# Side-chain changes in an antibody Fv against a carrier domain-containing protein

The target is a carrier domain-containing protein, or possibly one domain of it: MPFQPEEVRETVLGIIQQLAPEPERFDSAKDLNLVNDLGFHSLALLELAFAIEDDFDLPPIDEETGRGIQTTEQVLEYVLGQLAEQDELVSP

The starting binder is an antibody Fv: VH: QVQLVQSGAEVKKPGASVKVSCKASGYTFLEYVMHWVRQAPGQGLEWMGRILPYSGITKYAPRLQDRVTMTRDTSTSTVYMELSSLRSEDTAVYYCARSILGPHGPMDYWGQGTTVTVSS VL: DVVMTQSPLSLPVTLGQPASISCKSSQSLLYSDGKTFLNWFQQRPGQSPRRLIYEVSNRASGVPDRFSGSGSGTDFTLKISRVEAEDVGVYYCMQSLKKPLTFGQGTRLEIK

Predicted complex (target, then binder):
Amino acid sequence: MPFQPEEVRETVLGIIQQLAPEPERFDSAKDLNLVNDLGFHSLALLELAFAIEDDFDLPPIDEETGRGIQTTEQVLEYVLGQLAEQDELVSP
Amino acid sequence: QVQLVQSGAEVKKPGASVKVSCKASGYTFLEYVMHWVRQAPGQGLEWMGRILPYSGITKYAPRLQDRVTMTRDTSTSTVYMELSSLRSEDTAVYYCARSILGPHGPMDYWGQGTTVTVSS
Amino acid sequence: DVVMTQSPLSLPVTLGQPASISCKSSQSLLYSDGKTFLNWFQQRPGQSPRRLIYEVSNRASGVPDRFSGSGSGTDFTLKISRVEAEDVGVYYCMQSLKKPLTFGQGTRLEIK
Repeated sequence: MPFQPEEVRETVLGIIQQLAPEPERFDSAKDLNLVNDLGFHSLALLELAFAIEDDFDLPPIDEETGRGIQTTEQVLEYVLGQLAEQDELVSP
Repeated sequence: QVQLVQSGAEVKKPGASVKVSCKASGYTFLEYVMHWVRQAPGQGLEWMGRILPYSGITKYAPRLQDRVTMTRDTSTSTVYMELSSLRSEDTAVYYCARSILGPHGPMDYWGQGTTVTVSS
Repeated sequence: DVVMTQSPLSLPVTLGQPASISCKSSQSLLYSDGKTFLNWFQQRPGQSPRRLIYEVSNRASGVPDRFSGSGSGTDFTLKISRVEAEDVGVYYCMQSLKKPLTFGQGTRLEIK
């Protein structure tokens, strides 16, 4: 079944908040830096990638693309883009 | 040397619960996802779910999600799988299997298996 | 759920002869990036499963080169070029693209 964009946002932000080493700074209304604002270190980033990929049935992200993703909104944009490419996203 | 050592065989009555442990050694525990897979006598393999070792976040097979709970203890490098409301069809060998967090394919190492027998 | 169907379910083979096992998925295991999430496992009698092949054709560490995998989309094959006595056991394919992860029913390889 295709995903609703609103549900994707809720799921992605929920995973980020659950995994964030500094979750007290999380604010779903802001575009936050994973490392600098939320304290993600390499292991937390690995689990974030895995949890996102697993929840949306996405393959492992390639290294170059993953290095370019630094913020909460960029994670969401990546997931929405991948789901749209697979025809797994309900069109707005 | 990678080892996944599981707890011993269990005999249970219907309606009881069972908790199986899987102790990891010889590798960096926090770099690997732990899966649980079961095999009923004379039958194939059924994926039950997995747990992320650092966060503890789980995902379960839909058929089992009402009855299965996976936890881990990072201080002992041990993962647990608990199955409640046991039925005779839950009689199986239960395996833990690790997968690296990353792009190298799943389940590269398996525990020795734990036999759970459910009988009245 | 993605259904994985193996054939044959029982495979008697003469020592030194080739063996071939088919696995078919109910939907494509090819992702848009070109990767295919099909894996093979061997379970010797009385033992835990052991990974043989991942991503269709990559042999796992320590797996002899007489084992090879091929296929694409929904159709996959595991081949053993010359069967040895130690190859007796059950072989499973598994898809790792969709949750739940699902296995084929298994193919039991025996020596005639």

Its heavy and light chains are marked HC and LC, and residues without either mark belong to the target. Numbering is sequential along each chain. Every structure and binding effect described here is computed, not measured.

The site is largely helical. Its hydrophobic residues include Leu19, Leu43 and Phe50, and its acidic ones include Glu47, Asp54 and Asp55. An adjoining loop runs from Asp57 to Pro60. The HC mainly covers the helices, while the LC meets Asp54 and the loop.

## Step 1: Isoleucine in place of HC Pro103

HC Pro103, in CDR-H3, only grazes Pro60. With isoleucine here, the model finds the Fv about as likely to bind as before, so the start remains the working design. Small contacts shift elsewhere, but isoleucine also just brushes Pro60, which suggests that neither side chain contributes much.

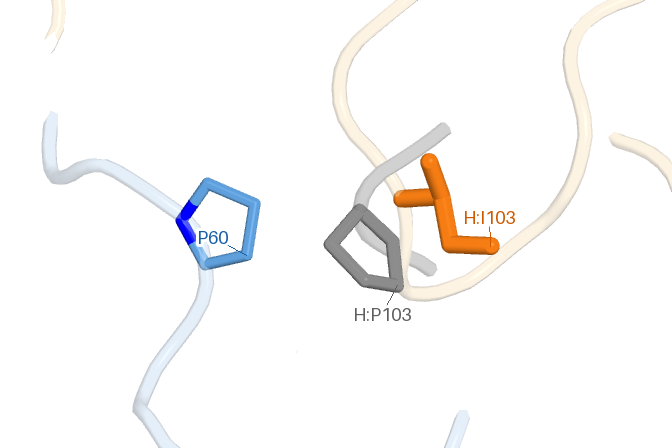
Isoleucine (orange) in place of HC Pro103 (gray), with target Pro60 in blue. Throughout, dashed lines are the polar contacts of just the one model drawn; the text goes by what most predictions agree on, which may be fewer bonds.

## Step 2: Isoleucine in place of HC Leu30

HC Leu30, in CDR-H1, rests against Leu43. Its isomer isoleucine leaves the predicted chance of binding essentially unchanged and is not kept. The Leu43 contact persists, so this spot appears to accept either hydrophobic shape.

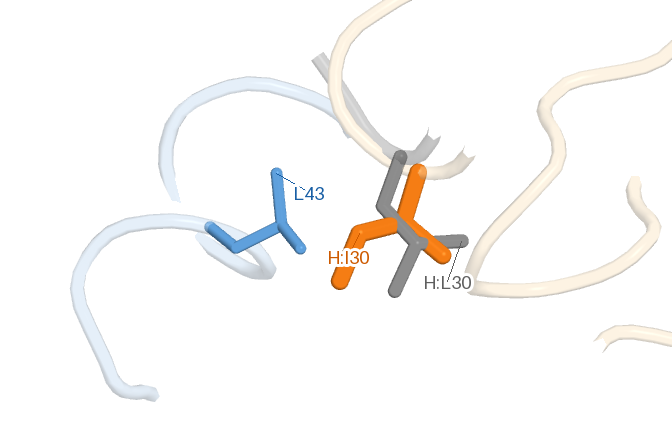
Isoleucine in place of HC Leu30, beside target Leu43.

## Step 3: Arginine in place of LC Tyr31

LC Tyr31, in CDR-L1, lies against Pro59 and Gln86 and hydrogen-bonds to Gln82. Arginine makes the Fv more likely to bind, by the model, and enters the working design.

Of those partners, arginine keeps only Pro59. Some packing elsewhere also disappears, although HC Tyr54 gains Ala44. The contacts alone do not explain the gain. A polar, basic side chain may simply suit the acidic surroundings of Asp57.

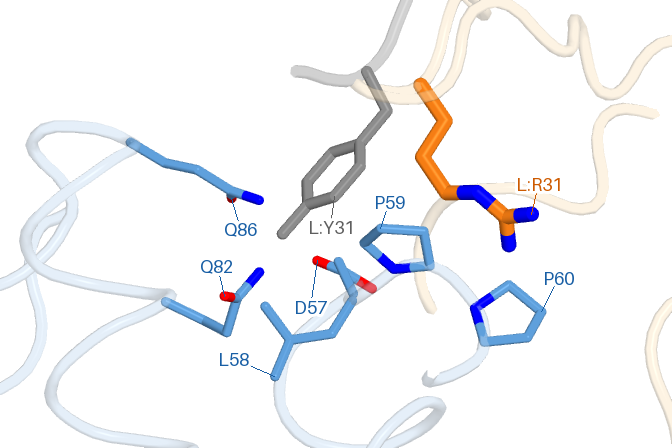
Arginine in place of LC Tyr31, with target Asp57 to Pro60, Gln82 and Gln86.

## Step 4: Phenylalanine in place of LC Arg31

LC Arg31 touches Pro59, and this change returns an aromatic ring to its position. Binding becomes less likely in the model, so arginine stays.

Phenylalanine meets Leu58, Pro59 and Gln86, and the packing lost elsewhere in step 3 returns. A broader contact is therefore not necessarily a better one. Polarity probably matters more here than the amount of surface covered.

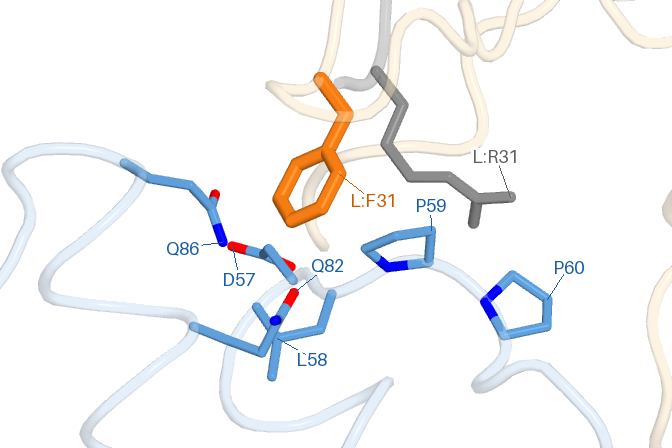
Phenylalanine in place of LC Arg31, with target Asp57 to Pro60, Gln82 and Gln86.

## Step 5: Leucine in place of HC Tyr54

HC Tyr54, in CDR-H2, contacts His41, Ala44 and Glu47, with a hydrogen bond to His41 and a backbone hydrogen bond to Glu47. The leucine variant is computed to be more likely to bind and is carried forward.

Leucine gives up His41 and settles against Leu43, Ala44 and Glu47, preserving the backbone bond. A compact aliphatic group seems to fit this stretch of helix well enough to outweigh the lost hydrogen bond.

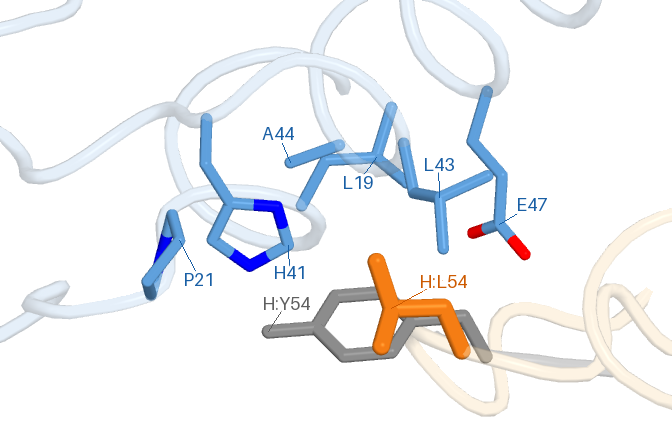
Leucine in place of HC Tyr54, among target residues including His41, Leu43, Ala44 and Glu47.

## Step 6: Glutamine in place of HC Ser99

HC Ser99, in CDR-H3, has no consistent contact with the target. By the model, glutamine makes binding neither more nor less likely, and serine is retained. The longer side chain does reach Phe50, but the cost of shielding a polar amide from water may cancel the benefit.

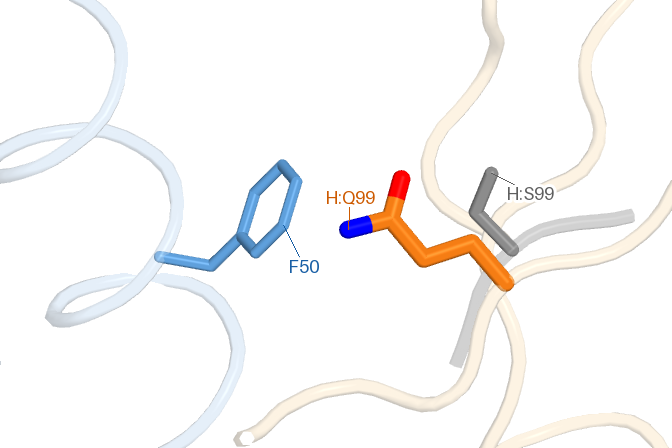
Glutamine in place of HC Ser99, with target Phe50.

## Step 7: Aspartate in place of HC Leu30

HC Leu30 still sits against Leu43, and aspartate puts a charge at that contact. The model rates this variant less likely to bind, and it is set aside.

Aspartate scarcely reaches Leu43, which HC Glu31 now contacts, and the salt bridge from HC Lys59 to Asp55 is lost. Together with step 2, this suggests a preference for a hydrophobic partner opposite Leu43. Extra negative charge may also be unwelcome on so acidic a target.

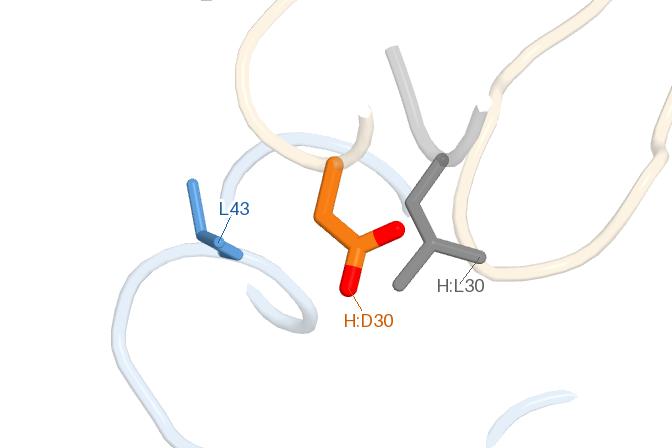
Aspartate in place of HC Leu30, beside target Leu43.

## Step 8: Phenylalanine in place of LC Lys99

LC Lys99, in CDR-L3, lies along Asp54 and forms a salt bridge with it. With phenylalanine, predicted binding is far less likely, so the working design keeps lysine.

The ring still touches Asp54 but cannot pair with its charge. Covering a carboxylate with a nonpolar group, while removing its counterion, is the probable source of the large penalty.

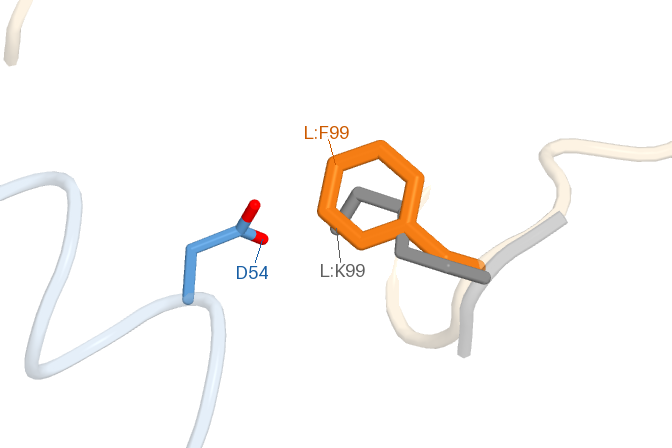
Phenylalanine in place of LC Lys99, with target Asp54.

## Step 9: Tyrosine in place of HC Ile57

HC Ile57, in CDR-H2, leans on Gln18 and Leu19. Tyrosine yields an Fv that the model considers more likely to bind, and it joins the working design.

Tyrosine keeps those neighbors, extends to Ala51 and Asp55, and hydrogen-bonds to Asp55. HC Arg50 also gains a salt bridge to Asp55. The advantage plausibly comes from a ring that spans the nonpolar surface and delivers a hydroxyl to the acid beyond it.

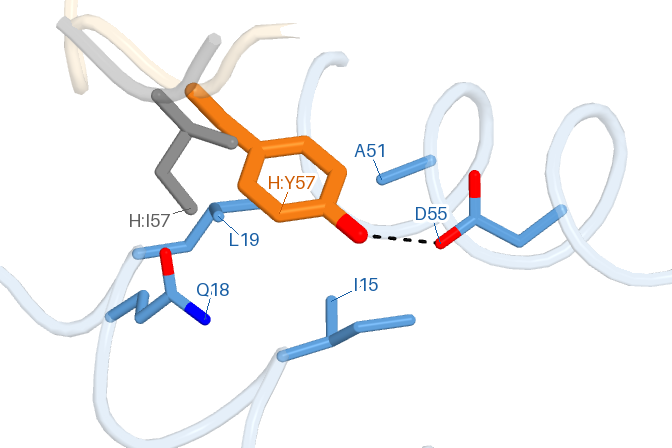
Tyrosine in place of HC Ile57, with target Ile15, Gln18, Leu19, Ala51 and Asp55.

## Step 10: Threonine in place of LC Leu97

LC Leu97, in CDR-L3, makes only glancing contact with Asp57. The smaller, polar threonine leaves modelled binding about equally likely and is not adopted. It is just as marginal to Asp57. The salt bridge from LC Lys98 to Asp57 and the contact of HC Leu101 with Leu46 both lapse without evident cost.

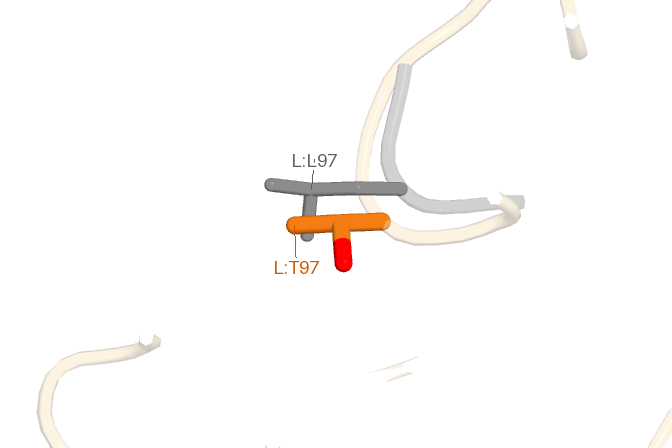
Threonine in place of LC Leu97, with no target residue near enough to show.

## Step 11: Valine in place of LC Leu97

The same leucine at the fringe of Asp57 now becomes valine, which is shaped like threonine but nonpolar. The computed likelihood of binding holds level, and leucine stays. Valine hardly meets Asp57, and salt bridges from HC Lys59 and LC Lys98 drop out. This position is probably too peripheral to discriminate among these side chains.

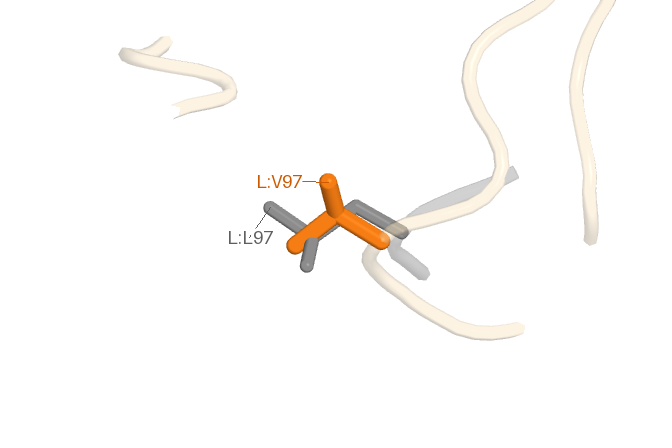
Valine in place of LC Leu97, with no target residue close enough to draw.

## Step 12: Tyrosine in place of HC Glu31

HC Glu31, in CDR-H1, skims Leu43. The tyrosine variant is about as likely to bind as the working design, by the model, and is not carried forward. Its ring does rest on Leu43, but that may add little where HC Leu30 and HC Leu54 already supply packing.

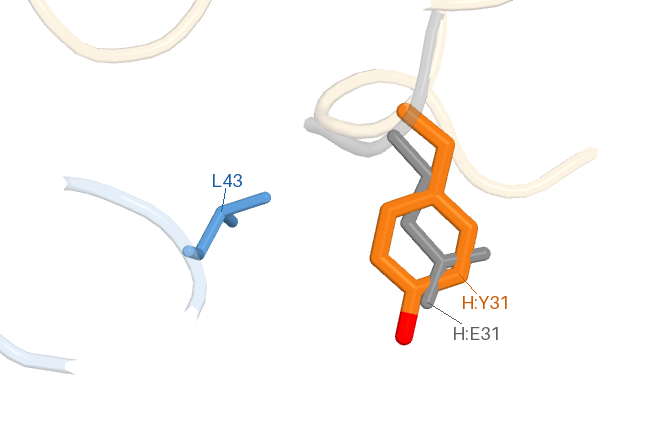
Tyrosine in place of HC Glu31, beside target Leu43.

## Step 13: Histidine in place of LC Arg31

In the current working design, LC Arg31 contacts Pro59 and Pro60. Histidine makes no appreciable difference to the predicted chance of binding, so arginine remains.

Histidine touches Leu58 and Pro59 and hydrogen-bonds to the Leu58 backbone. Since histidine is aromatic and mostly neutral at physiological pH, a ring seems acceptable and a full charge may be unnecessary. Polar nitrogen groups could be what sets arginine and histidine apart from tyrosine and phenylalanine.

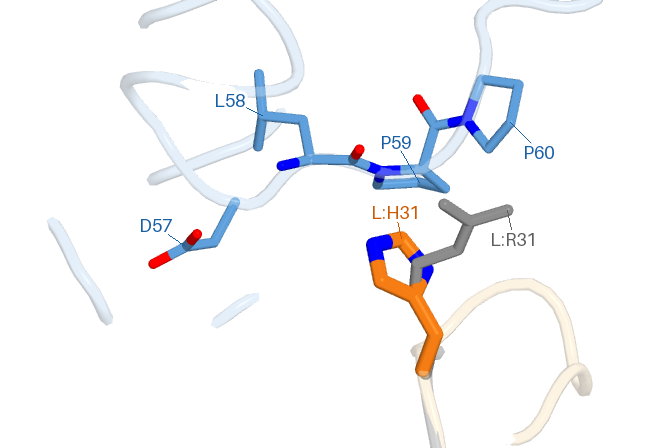
Histidine in place of LC Arg31, with target Asp57, Leu58, Pro59 and Pro60.

## Step 14: Isoleucine in place of HC Leu52

HC Leu52, in CDR-H2, nestles against Glu47 and Phe50. Isoleucine makes the Fv far less likely to bind, according to the model, and leucine is kept.

Isoleucine retains both partners and adds Ala51, while LC Lys99 loses its packing against Asp54. These differences do not readily explain so large a drop. Branching closer to the backbone may disturb a tight central fit, even though the same exchange is tolerated at HC Leu30.

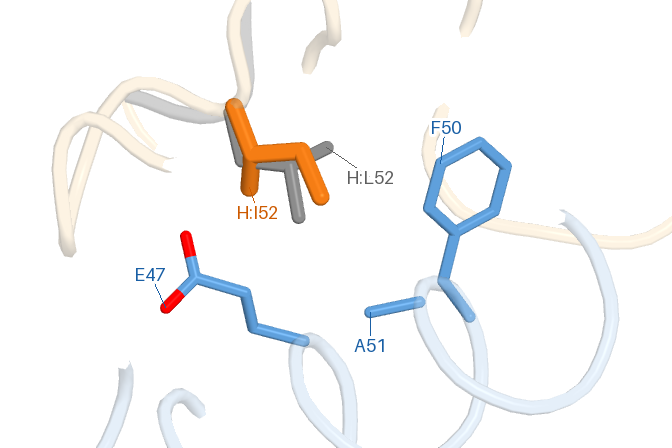
Isoleucine in place of HC Leu52, with target Glu47, Phe50 and Ala51.

## Step 15: Glutamine in place of HC Tyr57

HC Tyr57 spans Gln18, Leu19, Ala51 and Asp55, hydrogen-bonding to the last of these. With glutamine, the model judges binding less likely, so tyrosine stays.

Glutamine hydrogen-bonds to Gln18 and touches Leu19, but Ala51 and Asp55 are no longer engaged by this position, and the bridge from HC Arg50 to Asp55 disappears. Like isoleucine, it seems to lack tyrosine's reach.

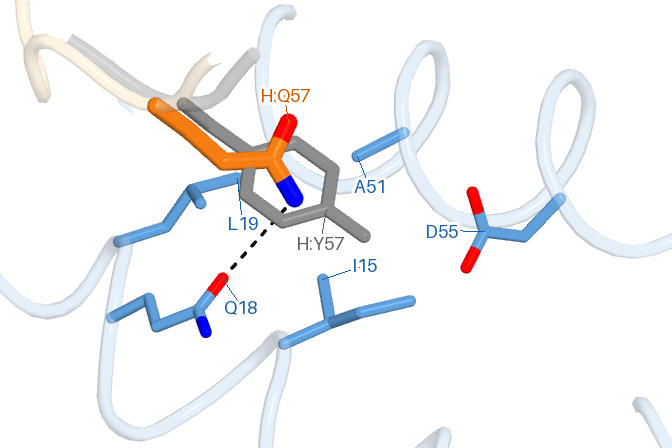
Glutamine in place of HC Tyr57, with target Ile15, Gln18, Leu19, Ala51 and Asp55.

## The resulting design

The best design of the series is: VH: QVQLVQSGAEVKKPGASVKVSCKASGYTFLEYVMHWVRQAPGQGLEWMGRILPLSGYTKYAPRLQDRVTMTRDTSTSTVYMELSSLRSEDTAVYYCARSILGPHGPMDYWGQGTTVTVSS VL: DVVMTQSPLSLPVTLGQPASISCKSSQSLLRSDGKTFLNWFQQRPGQSPRRLIYEVSNRASGVPDRFSGSGSGTDFTLKISRVEAEDVGVYYCMQSLKKPLTFGQGTRLEIK

It carries arginine in place of LC Tyr31, leucine in place of HC Tyr54 and tyrosine in place of HC Ile57. By the model, it is far more likely to bind than the start, and its interface is predicted with confidence.

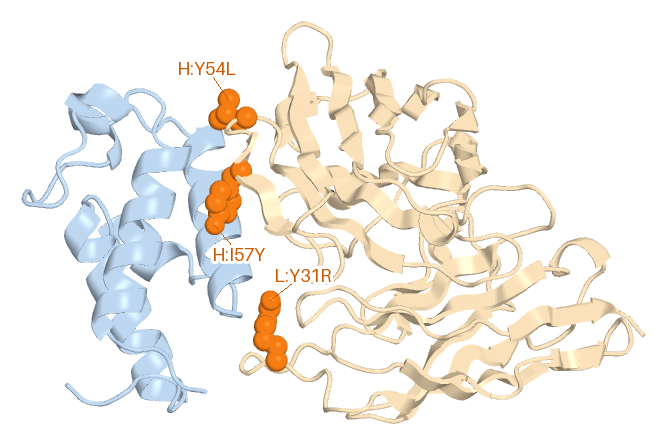
The whole final complex, with the target pale blue, the binder pale orange and the side chains that differ from the start as orange spheres.

## What this target wants from a binder

The predictions favor a closely fitted hydrophobic center. HC Val33, HC Leu52 and HC Leu101 gather around Phe50, while HC Leu30 and HC Leu54 cover Leu43. Leucine is preferred at HC positions 52 and 54, and either leucine or isoleucine serves at HC position 30. At HC position 57, tyrosine does best, linking the Leu19 surface to Asp55.

Beside that center, the predictions favor basic and polar partners for Asp54, Asp55 and Asp57. HC Arg50, HC Lys59, LC Lys98 and LC Lys99 supply the salt bridges, although only LC Lys99 is tested directly. Arginine or histidine suits LC position 31, next to Pro59.

The changes most strongly disfavored by the model are phenylalanine in place of LC Lys99 and isoleucine in place of HC Leu52. Also worth avoiding are aspartate at HC position 30, glutamine at HC position 57, and phenylalanine or tyrosine at LC position 31. Added contact alone, as at HC positions 31 and 99, brings no predicted gain.